Side-chain replacements in a nanobody against an anti-sigma factor antagonist

The target is an anti-sigma factor antagonist from unclassified Spirochaetota.

Target sequence: MVMRMKVSSEKKEKYTLISVKGTLSIENISPFEALLNKTVEEKSHILIDLSELTFIDSSSLGIIVVYFTKSERNERNFALLNVNPDIMQMFRITGLDKRIKIFRDDREAEAALGLGS

Starting nanobody, numbered sequentially along the chain: QVQLVESGGGLVQAGGSLRLSCAASGRTFSIDVLGWFRQAQGKEREFVATIRLSDGKIYYTNSVKGRFTISRDDATNTVYLQMNSLKPEDTAIYYCAAIRLRDDYLGRIYLIKFYWGQGTQVTVSS

Predicted starting complex, target first:
């Protein structure tokens, strides 16, 4: 519990939901990256809930891009949910908001991406 | 390669003002975003203000809106941060940042490279 980050996943019928709490930085990203890698290798659609994310550094943004790119190669969805205004600004200044789909919640994403039951 | 040199930091009373400068040199034609980040003791480095060079779009973090103004001198590749109504919570090392955003021509890879200055200390006393 030295790191201020928690990550979990929930496998849904048509996608995997990954949830991140706390801060993402190069020093603590390994569990998140491992989960991303596992989910991409399973060729699952991925939704990432960022509602409890309070900080993200530039290296962590790069990691998100790597796995987004791999998901696109697998023809699988990769989208972000519940991005608060401060985190959204990081996506805007890097242009990732124009590359990666961002939704307000899981219902919106499921409707837009055809991932609902 | 890009070099960034900050100046203008210092000690100021709450309510005061400071103006930071950052001169960018080297291969600056490849830079897409210039701006400022800051790091308070014991905290992560955070976004403060940026200018996208292609269209002049400006972003501010919410805690500085209305108090800080970013501007740029295209002729000298210098970016400025005018900091007004300073508060003790603005105390931090302020870093100039340059960001290169790269797409491959197939649209499959999005590369983000950050360049950082050495930082300049801003201390706001109450």
């Amino acid at each position: 519990m030295v790191m201020r980050m928690k990550v979990s996943s929930e496998k849904k019928e048509k996608y995997t939901l990954i949830s991140v709490k706390g801060t993402l930085s190069i020093e603590n990203i390994s569990p998140f990256e491992a989960l991303l890698n596992k989910t991409v290798e399973e060729k699952s659609h991925i939704l990432i809930d960022l509602s409890e994310l309070t900080f993200i550094d530039s290296s962590s943004l790069g990691i998100i891009v790597v796995y987004f790119t791999k998901s696109e190669r697998n023809e699988r969805n990769f989208a972000l949910l519940n991005v608060n205004p401060d985190i959204m600004q990081m996506f805007r200044i890097t242009g990732l908001d124009k590359r990666i789909k961002i939704f307000r919640d899981d219902r919106e994403a499921e409707a837009a991406l055809g991932l609902g039951s | 390669q890009v070099q960034l040199v900050e100046s203008g930091g210092g000690l100021v009373q709450a309510g005061g003002s400071l103006r930071l400068s950052c001169a960018a040199s080297g291969r600056t034609f490849s830079i897409d975003v210039l701006g400022w980040f800051r790091q308070a003791q014991g905290k992560e480095r955070e976004f403060v203000a940026t200018i996208r060079l292609s269209d002049g779009k400006i972003y501010y973090t919410n805690s500085v809106k209305g108090r800080f103004t970013i501007s740029r001198d295209d002729a000298t590749n210098t970016v400025y941060l005018q900091m007004n109504s300073l508060k003790p919570e603005d105390t931090a090392i302020y870093y100039c940042a340059a960001i290169r955003l790269r797409d491959d021509y197939l649209g499959r890879i999005y590369l983000i490279k950050f360049y950082w200055g050495q930082g300049t200390q801003v201390t706001v006393s109450s």

Nothing here has been measured; every structure and outcome is a computed prediction.

1. If Gly107 to Thr is made in the binder's CDR3 loop, binding is predicted to improve. The glycine backbone hydrogen-bonds to target Arg99, whereas the threonine backbone bonds to target Arg73, and binder Arg108 gains a hydrogen bond to the backbone of target Glu72. The less flexible residue may settle the loop differently. This mutant becomes the working design.

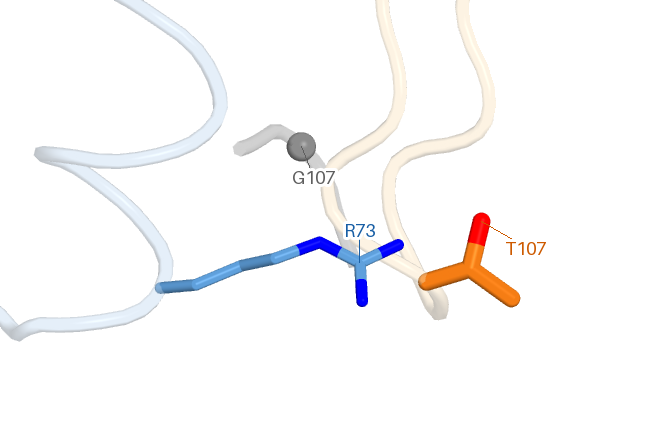
Gly107 to Thr near target Arg73, with the old binder laid onto the new pose, the old residue in gray, the new in orange and the target in blue. These views use one predicted model apiece and draw its polar contacts as dashes; the text follows the consensus of the predictions, so the two can differ.

2. When it comes to Phe114 to Ser, also in CDR3, predicted binding gets much worse. The phenyl ring rests against target Ser58, Leu61 and Thr94, a surface that a small polar side chain probably cannot cover. The mutant cannot be placed reliably on the target, and Phe114 stays.

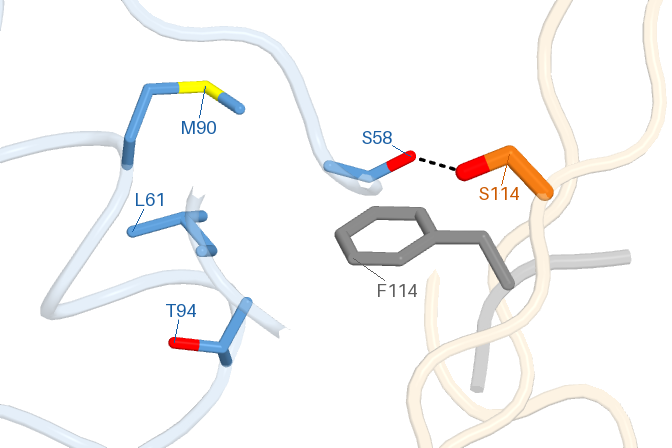
Phe114 to Ser, with target Ser58, Leu61, Met90 and Thr94.

3. What Phe114 to Val does to modelled binding is weaken it greatly. No dependable pose emerges, although valine is nonpolar. It may be too short to span target Ser58, Leu61 and Thr94 as the ring does.

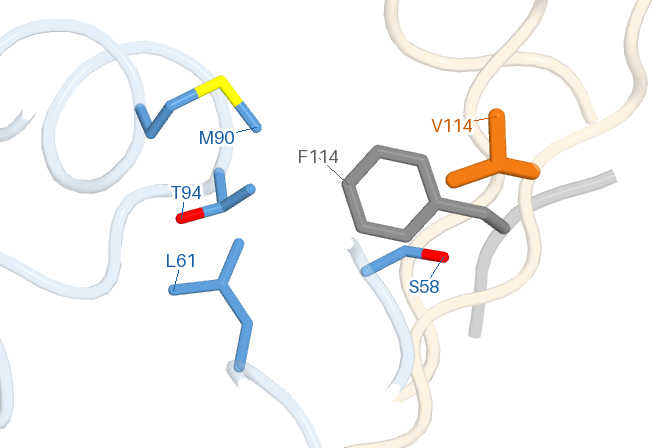
Phe114 to Val, with target Ser58, Leu61, Met90 and Thr94.

4. With Tyr110 to Trp in CDR3, the binder is expected to bind about equally well. Tyrosine touches target Val65, Leu96 and Arg99 and hydrogen-bonds to the Thr94 backbone, while its own backbone bonds to target Thr69. Tryptophan keeps only the Arg99 and Thr69 interactions. Binder Leu101 and Arg108 also lose contacts, but binder Ile109 settles against target Thr69 and Arg73, perhaps compensating. The working design is unchanged.

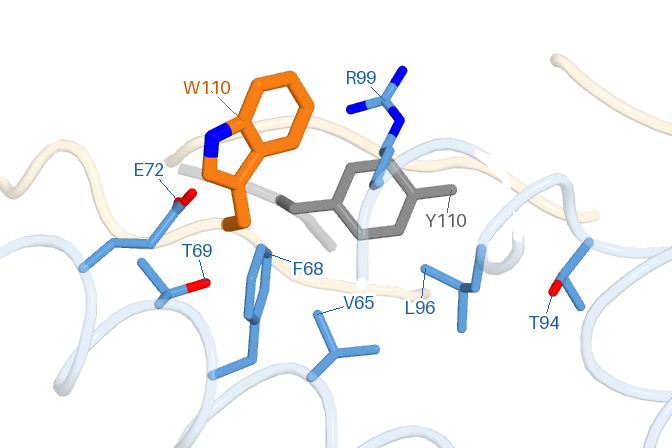
Tyr110 to Trp amid target Val65, Thr69, Thr94, Leu96 and Arg99.

5. As for Tyr110 to Glu, computed binding falls sharply, and the mutant has no trustworthy pose. The likely difficulty is a carboxylate where the ring lay against nonpolar target Val65 and Leu96, a cost that nearby Arg99 apparently cannot offset.

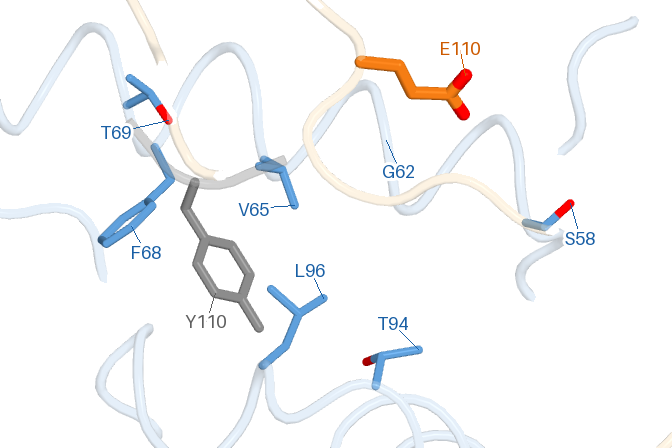
Tyr110 to Glu, laid onto the earlier design's pose, with target Val65, Phe68, Thr69, Thr94 and Leu96.

6. What Ile109 to Glu does to predicted binding is leave it about as it is. This CDR3 isoleucine only grazes target Thr69 and Arg73, and glutamate lies against Thr69. The position probably sits at the rim, where a charge can remain hydrated. Ile109 is retained.

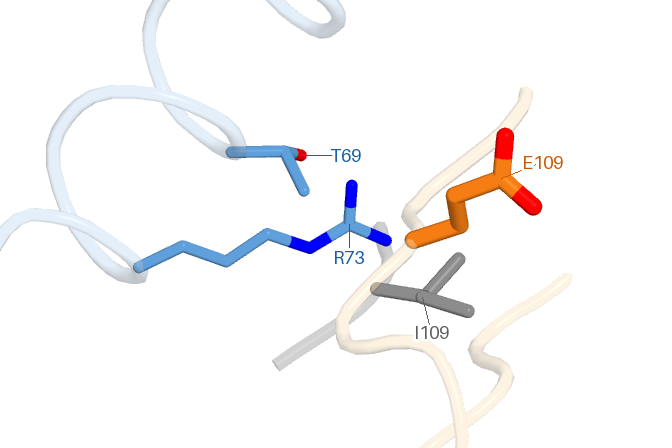
Ile109 to Glu beside target Thr69 and Arg73.

7. If Ile99 to Pro is made near the start of CDR3, the binder is predicted to bind far worse. Isoleucine merely brushes target Ile93 and Thr94, so lost contacts hardly explain why the mutant lacks a reliable pose. Proline, which restricts the backbone and has no amide hydrogen, may distort the loop.

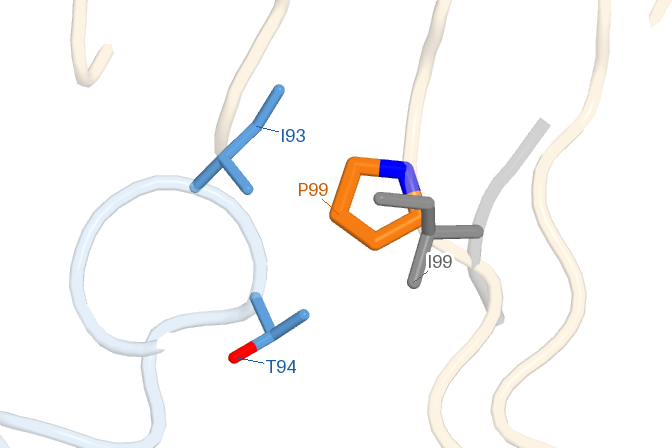
Ile99 to Pro beside target Ile93 and Thr94.

8. When it comes to Ile112 to Leu in CDR3, modelled binding gets much better. Both isomers touch target Val65 and Thr94, but leucine reaches Leu61 in place of Leu96. Binder Ile99 now meets target Thr94, binder Leu101 moves from Thr94 to target Gly95 and Leu96, and binder Tyr110 leaves target Val65 and Leu96. Branching one carbon farther from the backbone seems to let the loop fit this nonpolar patch more closely. Leu112 joins Thr107 in the working design.

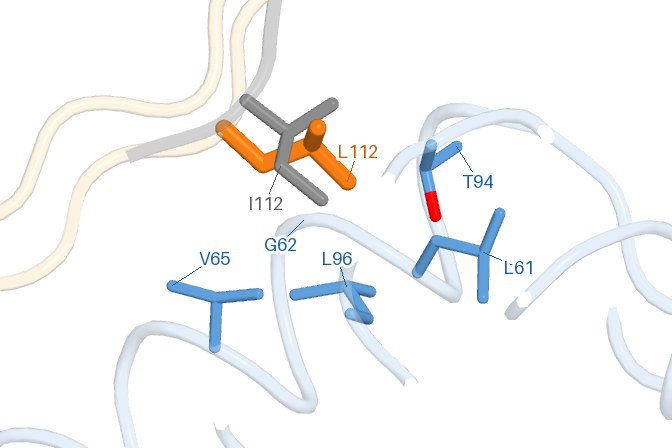
Ile112 to Leu among target Leu61, Gly62, Val65, Thr94 and Leu96.

9. The predicted effect of Tyr110 to Lys is to weaken binding severely. Tyrosine now lies against target Phe68, Thr69, Glu72 and Arg99, with its backbone bonded to Thr69, whereas lysine only skims the surface. Binder Asp103 loses its salt bridge to target Arg99, and binder Leu101 loses its packing. Since glutamate also fares badly, the site appears to disfavor charge of either sign.

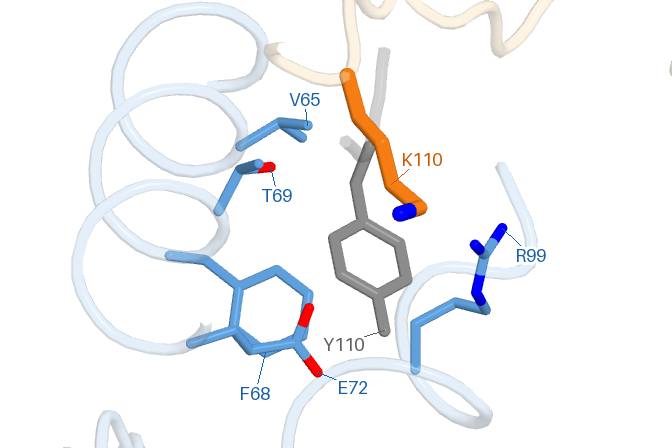
Tyr110 to Lys, with target Val65, Phe68, Thr69, Glu72 and Arg99.

10. If Leu112 to Asp is made, much poorer binding is expected. Leucine nestles among target Leu61, Val65 and Thr94, while the mutant finds no convincing placement. Aspartate would presumably have to shed its water there without a countercharge to meet it.

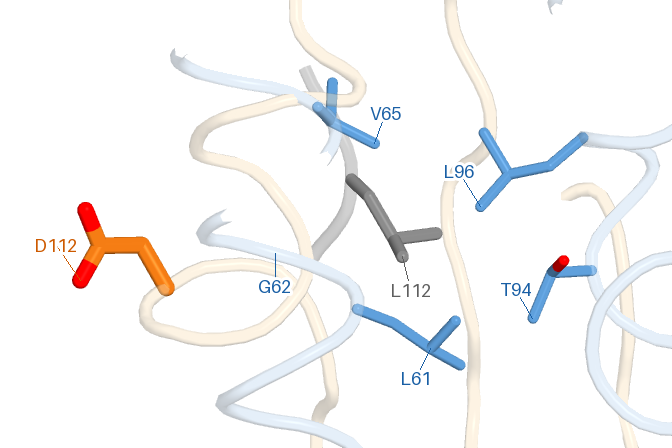
Leu112 to Asp, laid onto the earlier design's pose, with target Leu61, Val65, Thr94 and Leu96.

11. In the case of Phe114 to Tyr, computed binding gets far worse. The ring still touches target Ser58 but loses Leu61 and Thr94. Binder Leu101 also parts from target Gly95, and binder Tyr110 from target Glu72. The added hydroxyl may find neither room nor a partner, displacing the ring.

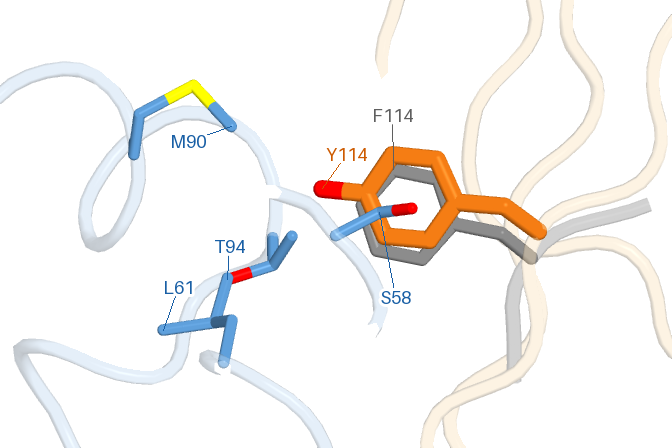
Phe114 to Tyr, with target Ser58, Leu61, Met90 and Thr94.

12. What Tyr59 to Asp in CDR2 does to predicted binding is leave it essentially unchanged. Tyrosine leans on target Arg92 and Ile93. Aspartate keeps only Ile93, forming no salt bridge with the arginine, and binder Thr50 loses its own contact with Ile93. The lost packing seems to matter little, and Tyr59 stays.

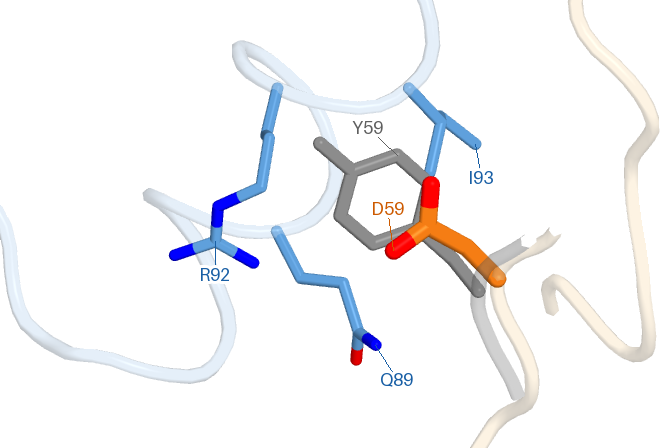
Tyr59 to Asp near target Gln89, Arg92 and Ile93.

13. With Phe114 to Leu, the binder is predicted to bind much less well, and its position on the target becomes uncertain. Even a sizeable aliphatic group fails to stand in for the ring against target Ser58, Leu61 and Thr94, suggesting that a flat shape matters alongside hydrophobicity.

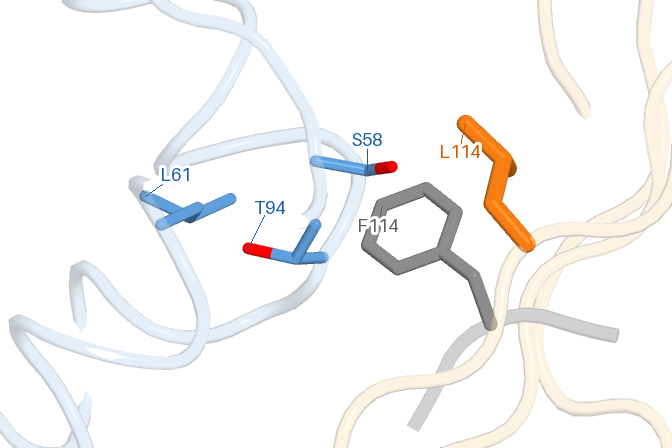
Phe114 to Leu, with target Ser58, Leu61 and Thr94.

14. When it comes to Tyr59 to Trp, modelled binding stays roughly where it is. The larger ring keeps target Ile93 but gives up Arg92, while binder Thr50 leaves target Ile93 and binder Tyr110 leaves target Arg99. Extra aromatic surface brings no apparent benefit, and the replacement is not kept.

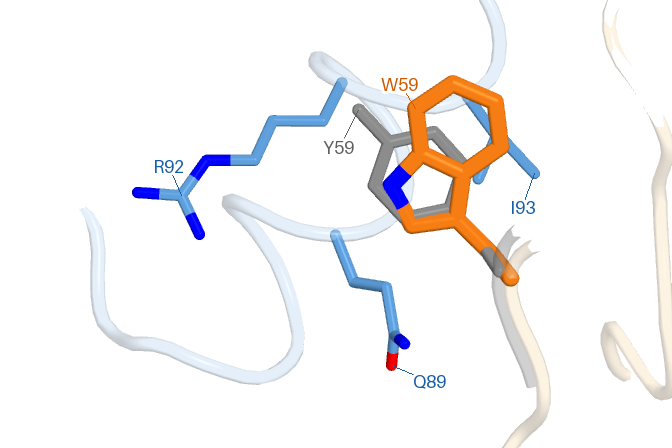
Tyr59 to Trp near target Gln89, Arg92 and Ile93.

15. What Tyr110 to Leu does to predicted binding is strengthen it. Leucine preserves the backbone hydrogen bond to target Thr69 and the packing against Phe68 and Arg99, and it trades packing on polar Thr69 and Glu72 for nonpolar Val65. A compact, uncharged side chain probably suits the hydrophobic part of this target helix better than the rings or charges do. Leu110 enters the working design.

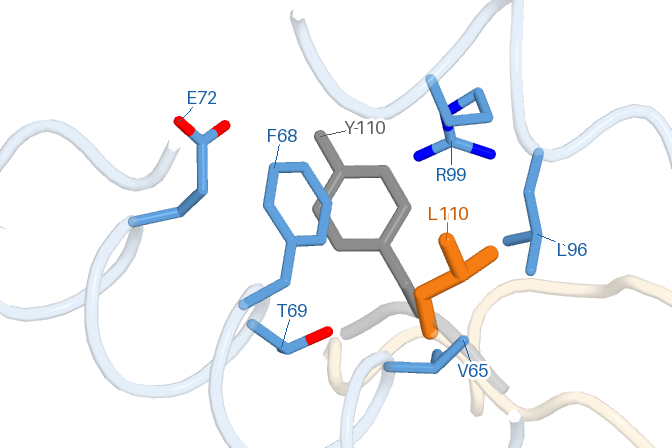
Tyr110 to Leu amid target Val65, Phe68, Thr69, Glu72, Leu96 and Arg99.

16. If Arg108 to Lys is made in CDR3, the binder is expected to bind about as well as before. Arginine no longer has a persistent partner on the target, and lysine finds none, which fits the neutral result. Arg108 remains.

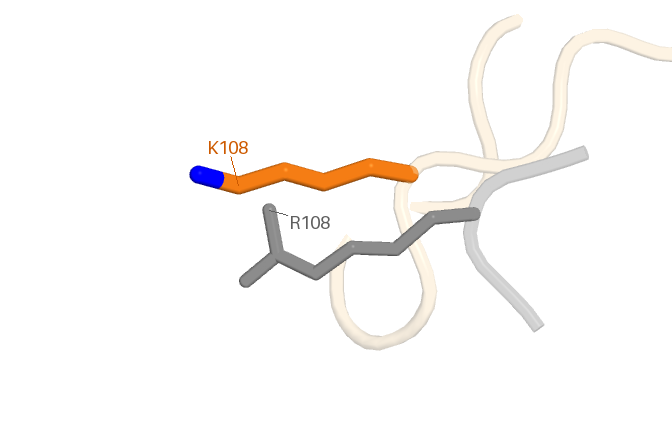
Arg108 to Lys, with no target residue near enough to be drawn.

17. As for Tyr59 to Phe, computed binding holds about steady. The ring keeps its contacts with target Arg92 and Ile93, so the hydroxyl appears dispensable. Binder Glu44 gains a contact with target Met3 without evident benefit, and Tyr59 is retained.

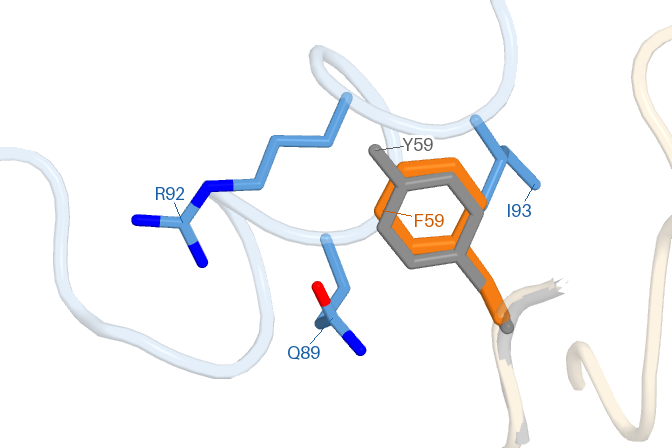
Tyr59 to Phe near target Gln89, Arg92 and Ile93.

The best design carries Gly107 to Thr, Tyr110 to Leu and Ile112 to Leu. It is predicted to bind far better than the starting nanobody, and its interface is modelled with confidence.

Final sequence: QVQLVESGGGLVQAGGSLRLSCAASGRTFSIDVLGWFRQAQGKEREFVATIRLSDGKIYYTNSVKGRFTISRDDATNTVYLQMNSLKPEDTAIYYCAAIRLRDDYLTRILLLKFYWGQGTQVTVSS

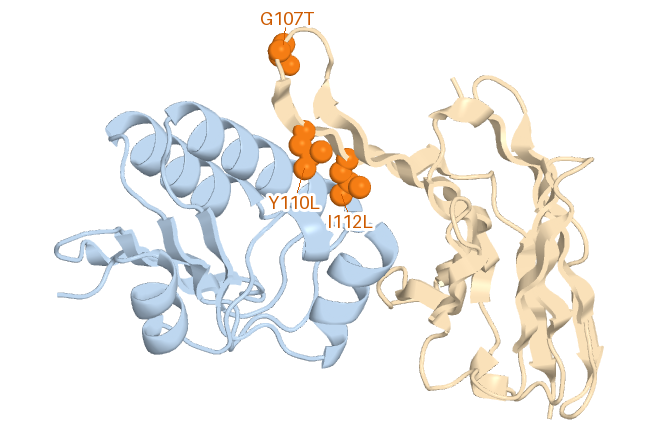
The final complex, with the target pale blue, the binder pale orange and the side chains that differ from the start as orange spheres.

The predictions favor a CDR3 that lays well-fitted nonpolar side chains across the target's helical face from Ser58 to Thr69 and the adjoining stretch from Thr94 to Arg99. Binder position 114 does best with phenylalanine, and positions 110 and 112 with leucine. Threonine is preferred to glycine at 107, possibly for its effect on the backbone. Around this core, binder Asp103 pairs with target Arg99, and the binder's framework residues Phe37 and Phe47 cover target Gln89, Met90 and Ile93, although no mutant tests these contacts directly.

Binder positions 59, 108 and 109 tolerate the replacements tried, without predicted gain. The changes to avoid, by the same predictions, are a charge of either sign at 110, aspartate at 112, proline at 99, and a smaller or hydroxyl-bearing side chain at 114.